# Editing a minibinder against Escherichia coli YncG

The starting design was an 80-residue minibinder that rested its third and fourth helices and its short tail against YncG, an uncharacterized GST-like protein from Escherichia coli. All structures and binding outcomes here were computed, not measured.

Target sequence: MIKVYGVPGWGSTISELMLTLADIPYQFVDVSGFDHEGASRELLKTLNPLCQVPTLALENDEIMTETAAIALMVLDRRPDLAPPVGRAERQLFQRLLVWLVANVYPTFTFADYPERWAPDAPEQLKKNVIEYRKSLYIWLNSQLTAEPYAFGEQLTLVDCYLCTMRTWGPGHEWFQDNATNISAIADAVCQLPKLQEVLKRNEII

Starting design: SKEAAEAIRELIAQTEKYIAETGDEEKKAILSKAVADLRHYLEHGEGVLSMIFDAIFKAGGESPVLMQYAAKAYRKAFRR

This is the structural model for those sequences.
Amino acid sequence: MIKVYGVPGWGSTISELMLTLADIPYQFVDVSGFDHEGASRELLKTLNPLCQVPTLALENDEIMTETAAIALMVLDRRPDLAPPVGRAERQLFQRLLVWLVANVYPTFTFADYPERWAPDAPEQLKKNVIEYRKSLYIWLNSQLTAEPYAFGEQLTLVDCYLCTMRTWGPGHEWFQDNATNISAIADAVCQLPKLQEVLKRNEII
Amino acid sequence: SKEAAEAIRELIAQTEKYIAETGDEEKKAILSKAVADLRHYLEHGEGVLSMIFDAIFKAGGESPVLMQYAAKAYRKAFRR
């Protein structure tokens, strides 16, 4: 059985939603506190030297990391969770998957730990990165229509990102006011009966 | 978020309780500043939460109850 090492409501939530959609059984291992000295940090470091979540222990005890790599692993088992290979929508799906982890996701590191990157001006870095993140979401929102998901009636794995990340900064109300397509897609994912237990445990709903 | 703000308010209350109970003047000073900084953050959205939490984890580390509230607030505030 796959083990998902994570923190409720954090990036590990994205991987839990994907595994649940794919009918892949897993055990959640709560490593809350791993950012600080303690048992959770020591455990996580034995699996992943970068000490990041999500970290997956696969059925063969191999370690998998990176939410987008985990998404691709899930697609190997459930290719119906993305547009079909050869369709134009598949190229757009792959771009969006990479775009999210390459552009939006890093803004959280720079804004949450600005003293690590700009020790002389951490509040300036934090402010500028948060504004940049908002501009990324505004652009992404302009590229989507909620019908009801990012790629139409077919739910895909990138919808798991939108659902989870909608609960992160800049927050639920900001998305309602400024990124209405993303907000609507996230709402649609939150209504899926299959996801209710995972969404509740991760405080997405 | 509302959940993060509520958890931070709970952390403030528990930190103040620990300050009143500890005899360590250096820890009192560090934690009193962290409380003031959390209140300022809740009111104005200003400050560097990671540094405030680092101060609490470091100065309050011998209180299991305080660490439980700090970990909860941290988890809710640093979603990524």
């Amino acid at each position: 059985m796959i083990k998902v090492y994570g923190v409720p409501g954090w990036g590990s939530t994205i991987s839990e939603l994907m595994l649940t959609l794919a009918d892949i059984p897993y055990q959640f291992v709560d490593v809350s506190g791993f950012d600080h000295e303690g048992a959770s940090r020591e455990l996580l470091k034995t699996l992943n030297p970068l000490c990041q979540v999500p970290t997956l222990a696969l059925e063969n005890d191999e370690i998998m990391t990176e939410t987008a790599a985990i998404a691709l692993m899930v697609l190997d088992r459930r290719p119906d969770l993305a547009p079909p290979v050869g369709r134009a929508e598949r190229q757009l799906f792959q771009r969006l998957l990479v775009w999210l982890v390459a552009n939006v996701y890093p803004t959280f590191t720079f804004a949450d730990y600005p003293e690590r990157w700009a020790p002389d001006a951490p509040e300036q870095l934090k402010k500028n990165v948060i504004e940049y993140r908002k501009s990324l979401y505004i652009w992404l929102n302009s590229q989507l229509t909620a019908e009801p998901y990012a790629f139409g009636e077919q739910l895909t794995l990138v919808d798991c990102y939108l659902c989870t990340m909608r609960t992160w900064g800049p927050g639920h109300e900001w998305f309602q006011d400024n990124a209405t397509n993303i907000s609507a897609i996230a709402d649609a994912v939150c209504q899926l009966p299959k996801l209710q237990e995972v969404l509740k445990r991760n405080e997405i709903i | 978020s509302k959940e993060a703000a509520e958890a931070i308010r709970e952390l403030i209350a528990q930190t103040e309780k620990y300050i009143a109970e500890t005899g360590d003047e250096e820890k009192k000073a560090i934690l009193s500043k962290a409380v003031a900084d959390l209140r300022h953050y809740l009111e104005h959205g200003e400050g560097v939460l990671s540094m405030i939490f680092d101060a609490i984890f470091k100065a309050g580390g011998e209180s299991p109850v305080l660490m439980q509230y700090a970990a909860k607030a941290y988890r809710k505030a640093f979603r990524r």

On the binder's third helix, S50, M51 and D54 gathered around target E115. On the fourth, Y74 lay against target W10, D35 and H36, while R75 and K76 formed salt bridges with target E203. The tail residues F78, R79 and R80 all touched target W10. Each variant was built on the best design so far, the parent sequence.

## Y to D at position 74

In silico, this edit sharply lowered affinity for the target. The tyrosine had offered a broad ring and hydrogen bonds to target D35 and Y113. With aspartate, the binder could not be placed reliably, so lost packing and repulsion from D35 were only possible explanations.

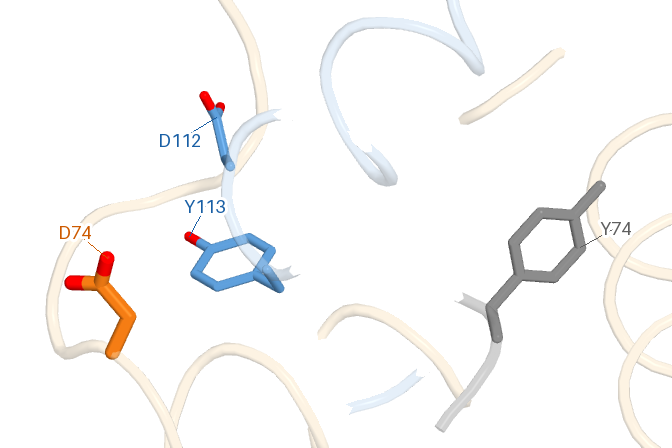
Y to D at position 74 near target D112 and Y113, with the old binder laid onto the new pose (old side chain gray, new orange, target blue). Only one of the repeated predictions is pictured each time, with dashes for its possible hydrogen bonds; the text follows the consensus of the predictions, so the two can differ.

## E to K at position 6, E to P at 25, E to A at 43, Y to S at 74

For these four edits, predicted binding was lower. Only position 74 touched the target, where serine kept a hydrogen bond to D35 but gave up W10, H36 and Y113. Losing the ring may have mattered, though the distant edits could have contributed.

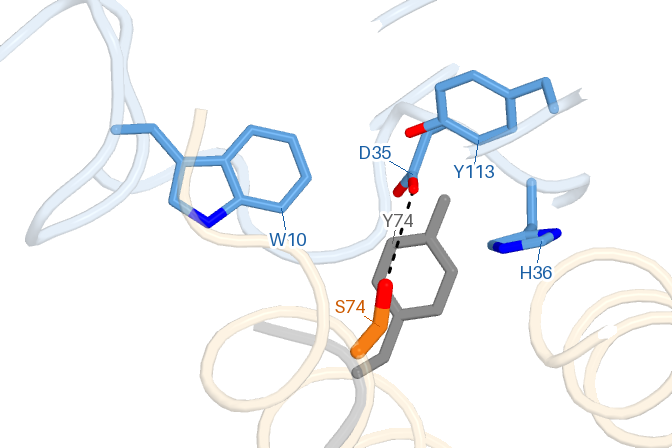
Y to S at position 74, with target W10, D35, H36 and Y113.

## G to A at position 61, A to R at 71

As for this pair, the binder was predicted to bind better, and the variant became the parent sequence. Neither position, in a loop and the fourth helix respectively, made a lasting target contact before or after, so the contacts did not explain the gain.

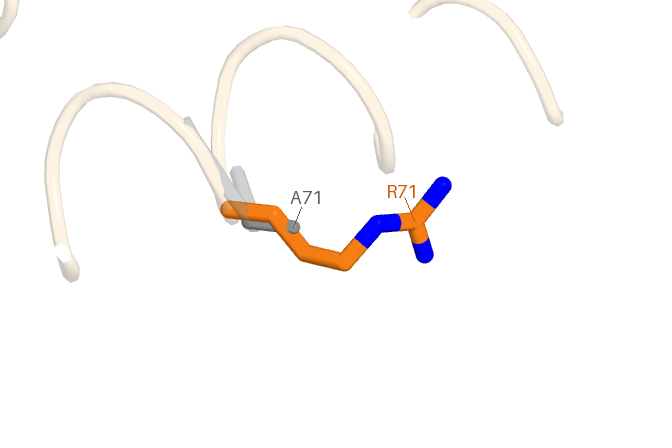
A to R at position 71, with no target residue near enough to draw.

## K to E at position 33, R to Q at 71, Y to N at 74, F to M at 78

Next to the parent sequence, this variant was modelled to bind about equally well, and it was not kept. Binder N74 hydrogen-bonded to target D35 and H36, M78 covered the same W10, D112 and Y113 patch as phenylalanine, and Q71 reached target S32. Position 33 stayed off the interface. In this combination, the tyrosine appeared replaceable.

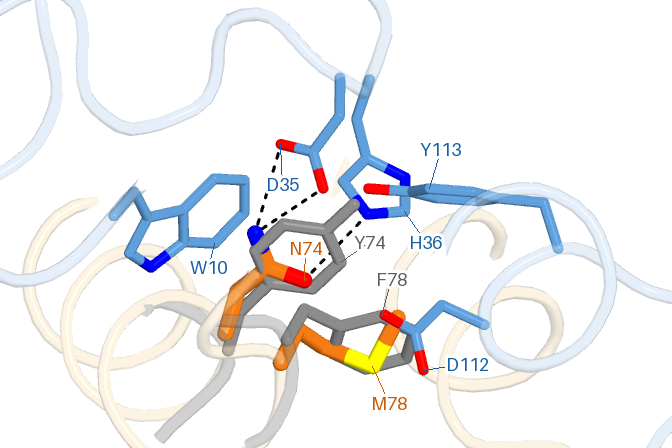
Y to N at position 74 and F to M at 78, with target W10, D35, H36 and Y113.

## E to R at position 6, D to S at 54, R to E at 71, Y to S at 74

Given these edits, the variant was expected to fall far short of the parent sequence in binding. Binder R6 made no contact, S54 lost the aspartate's hydrogen bond to target H36, and S74 only grazed the surface. Binder E71 gained contacts but brought negative charge near target D35, which may have compounded the loss of the ring.

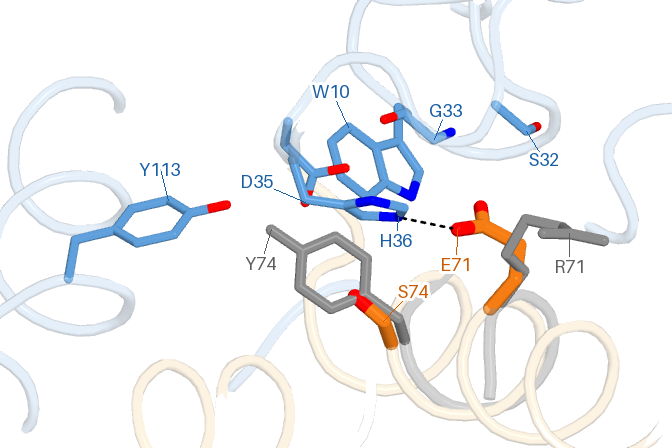
Y to S at position 74 and R to E at 71, with target S32, G33, D35 and H36.

## M to K at position 51, Y to D at 74, F to M at 78, R to H at 80

These edits made predicted binding stronger, and all four were carried forward. Binder H80 gave up arginine's salt bridge with target D35, but added packing against W168 and a hydrogen bond to D112. Binder K51 and M78 kept their predecessors' partners, while D74 hydrogen-bonded to target H36 despite the nearby D35.

The aspartate that had fared badly alone was thus tolerated in new company, though no single edit could be credited with the gain.

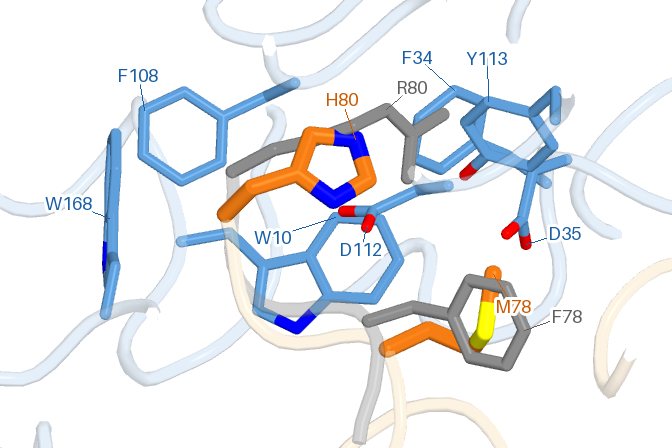
R to H at position 80 and F to M at 78, with target W10, F108, D112, Y113 and W168.

## M to F at position 78

In silico, restoring phenylalanine lowered affinity. Methionine had touched target W10, D112 and Y113, whereas the ring missed Y113. A flexible side chain probably fitted this patch better in the edited tail.

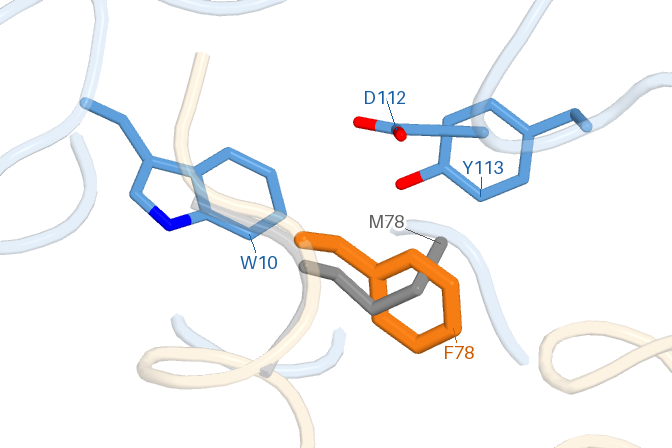
M to F at position 78, with target W10, D112 and Y113.

## D to S at position 54

For this edit, predicted binding was slightly higher, and it joined the parent sequence. Serine kept the third helix's hydrogen bond to target H36 while removing a negative charge beside target E115. Relief of that repulsion plausibly explained the small gain.

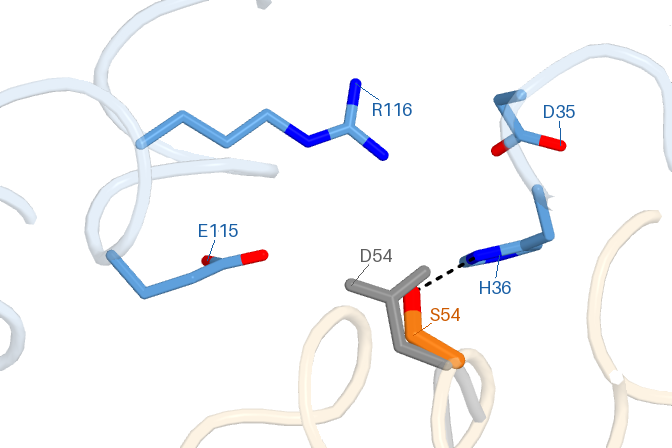
D to S at position 54, with target H36 and E115.

## M to F at position 78, H to R at 80

As for restoring the original tail, the binder ended up with worse predicted binding. Binder F78 again missed target Y113, and R80 lacked histidine's contacts with target W10, W168 and D112. Arginine's earlier salt bridge with target D35 did not return.

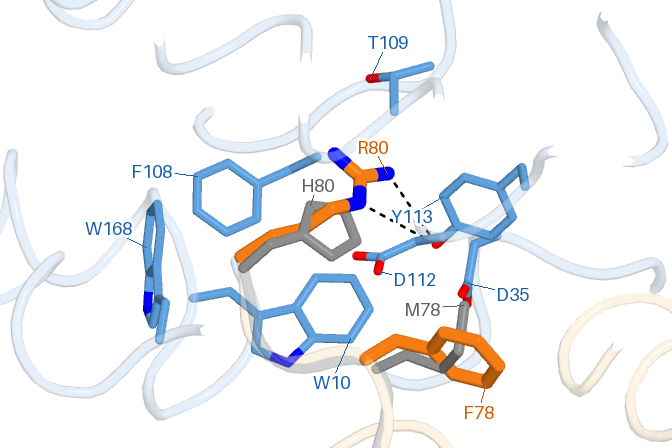
H to R at position 80 and M to F at 78, with target W10, D112, Y113 and W168.

## M to F at position 78, alongside S54

Next to the parent sequence, this variant was computed to bind worse. Once more the contact with target Y113 disappeared, as did the packing of binder V48 against target P114. Seeing the same result in two backgrounds strengthened the case for methionine.

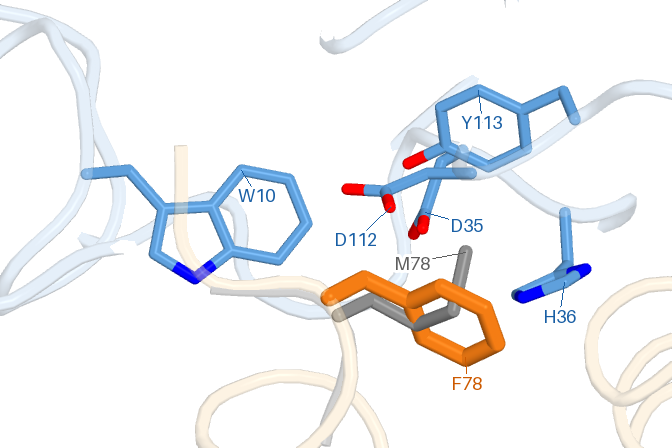
M to F at position 78, with target W10, D112 and Y113.

## K to N at position 51, R to H at 75, K to H at 76, R to M at 79

Given these edits, binding was expected to fall far below that of the parent sequence. Four positive side chains had gone, one from beside target E115 and three that had engaged target E203. No dependable pose emerged, so lost charge complementarity remained an inference.

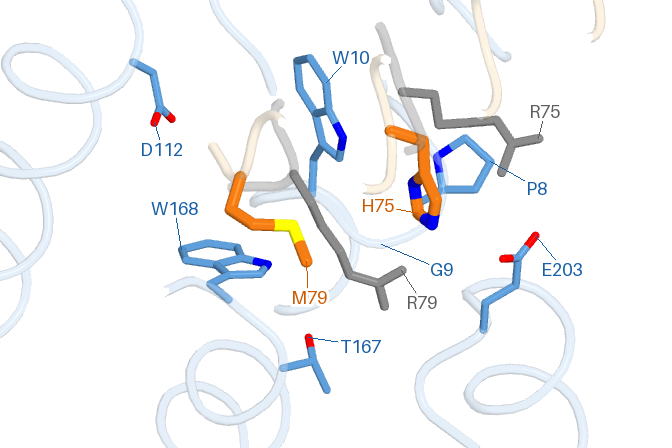
R to M at position 79 and R to H at 75, with target W10, T167, W168 and E203.

## M to W at position 78, R to L at 79

This pair made predicted binding much weaker and left the binder's placement uncertain. Tryptophan may have been too bulky for methionine's patch, and leucine could not supply arginine's hydrogen bonds to target T167 and the backbone of N202 and E203.

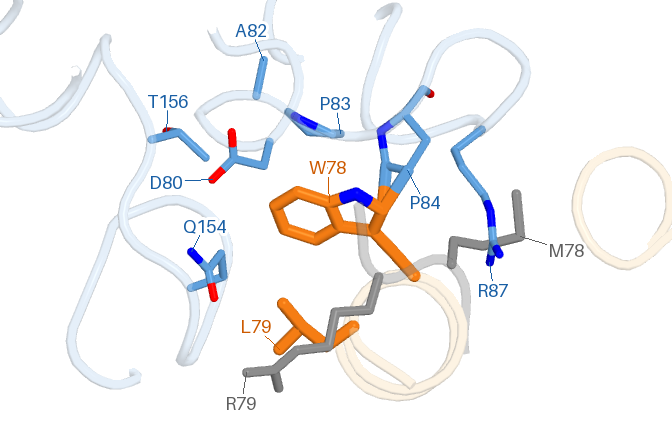
M to W at position 78 and R to L at 79, with the old binder laid onto the new pose near target P83, P84 and R87.

## R to K at position 71, D to N at 74

In silico, these edits left affinity about unchanged, and the parent sequence stayed. Binder N74 replaced a like-charge encounter with target D35 by a hydrogen bond, while K71 kept target S32 but lost G33. Contacts from binder S54 and K58 also dropped away, perhaps offsetting any benefit.

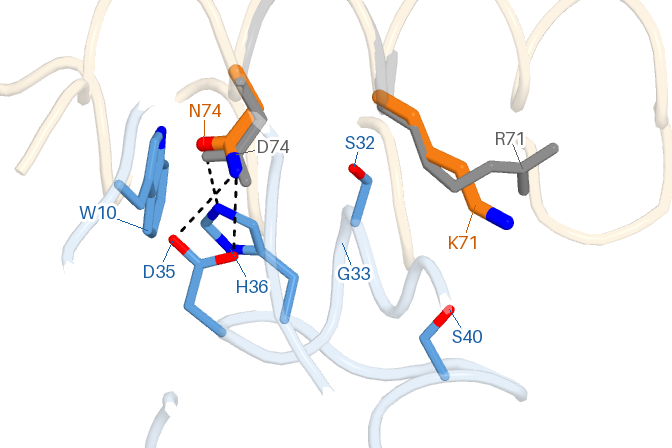
D to N at position 74 and R to K at 71, with target S32, G33, D35 and H36.

## K to M at position 51, D to S at 74, M to F at 78, H to R at 80

For these edits, predicted binding was far lower, with no trustworthy pose to inspect. Three positions had reverted to their starting residues, and the aspartate that bonded to target H36 had become serine. The result agreed with the earlier tail reversion, but each edit's share was unknown.

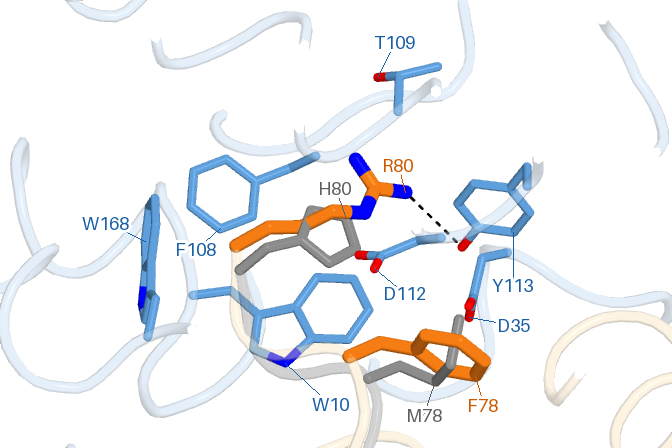
H to R at position 80 and M to F at 78, with target W10, F108, D112 and Y113.

## S to V at position 54, K to H at 76

As for this pair, the binder was predicted to bind far worse and had no clear placement. Valine lacked the hydroxyl that had bonded to target H36, and histidine, usually neutral, was probably a poor substitute in lysine's salt bridge with target E203.

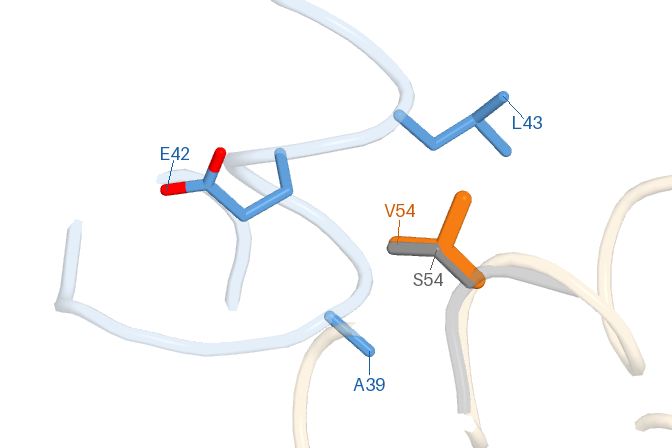
S to V at position 54, with the old binder laid onto the new pose near target A39, E42 and L43.

## S to Q at position 54, R to I at 75

Next to the parent sequence, this variant had much worse modelled binding. Binder Q54 only brushed target H36. Binder I75 kept the backbone hydrogen bond to target W10 and the packing against V7, but lost P8 and the E203 salt bridge. Either lost polar interaction could have mattered.

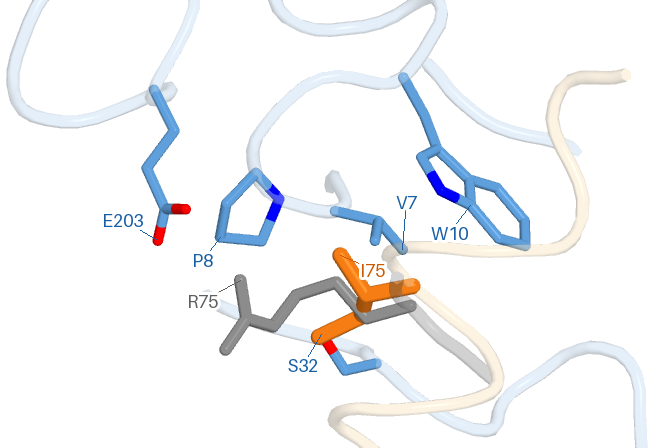
R to I at position 75, with target V7, P8, W10, S32 and E203.

## R to P at position 79

Given proline here, the variant was expected to fall short of the parent sequence in binding. Proline still lay against target W10 and W168, but arginine's hydrogen bonds to T167, N202 and E203 vanished. This suggested that packing alone was insufficient, although proline may also have constrained the tail.

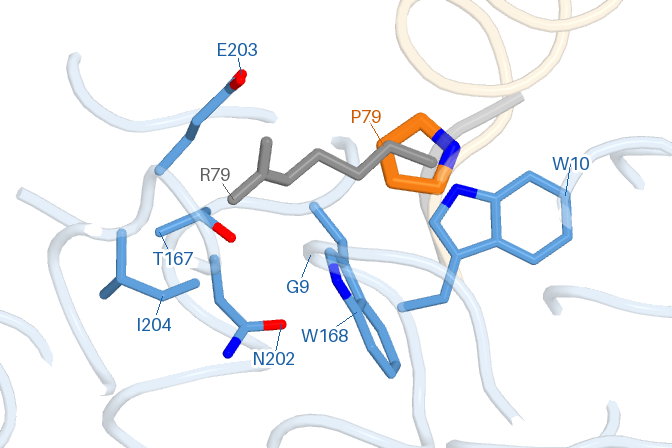
R to P at position 79, with target W10, T167, W168, N202 and E203.

## S to Q at position 54, F to T at 57

These edits made predicted binding weaker. Glutamine again scarcely met target H36, while the smaller threonine kept H36 but lost phenylalanine's contact with target G33. Together they probably loosened the third helix's hold on that loop.

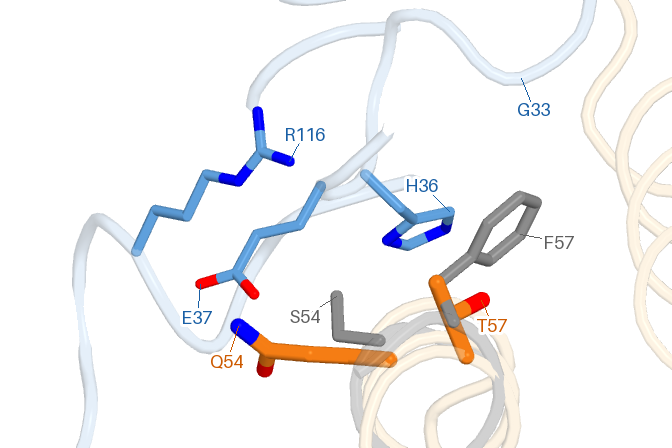
F to T at position 57 and S to Q at 54, with target G33, H36 and E37.

## The resulting design and what YncG wants

The best design came from D to S at position 54 made alone, and it also carried K51, A61, R71, D74, M78 and H80. It was predicted to bind far better than the start, with a confidently modelled interface.

Final design: SKEAAEAIRELIAQTEKYIAETGDEEKKAILSKAVADLRHYLEHGEGVLSKIFSAIFKAGAESPVLMQYARKADRKAMRH

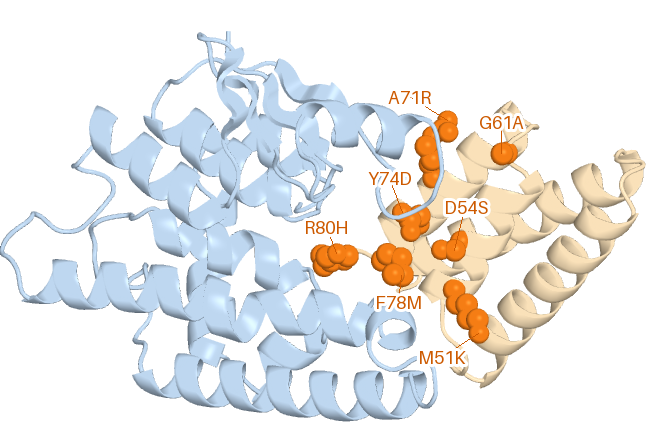
The final complex, with the target pale blue, the binder pale orange and side chains that differ from the start as orange spheres.

The predictions favored a tail fitted around target W10: flexible methionine at 78 reaching target Y113, arginine at 79 hydrogen-bonding to target T167 and the backbone of N202 and E203, and histidine at 80 among the target's aromatics and bonded to D112. They also favored positive side chains at binder positions 75 and 76 facing target E203, a small neutral hydrogen-bonding residue at 54, and phenylalanine at 57 against target G33 and H36. Single edits supported the choices at 54, 78 and 79, while the rest depended on combinations.

Binder position 74 accepted aspartate or asparagine bonded to target H36, but only alongside other edits, and every variant with serine there fared worse. The predictions argued against aromatic rings at 78 in the edited tail, an acid at 54 beside target E115, and stripping the basic residues around target E203.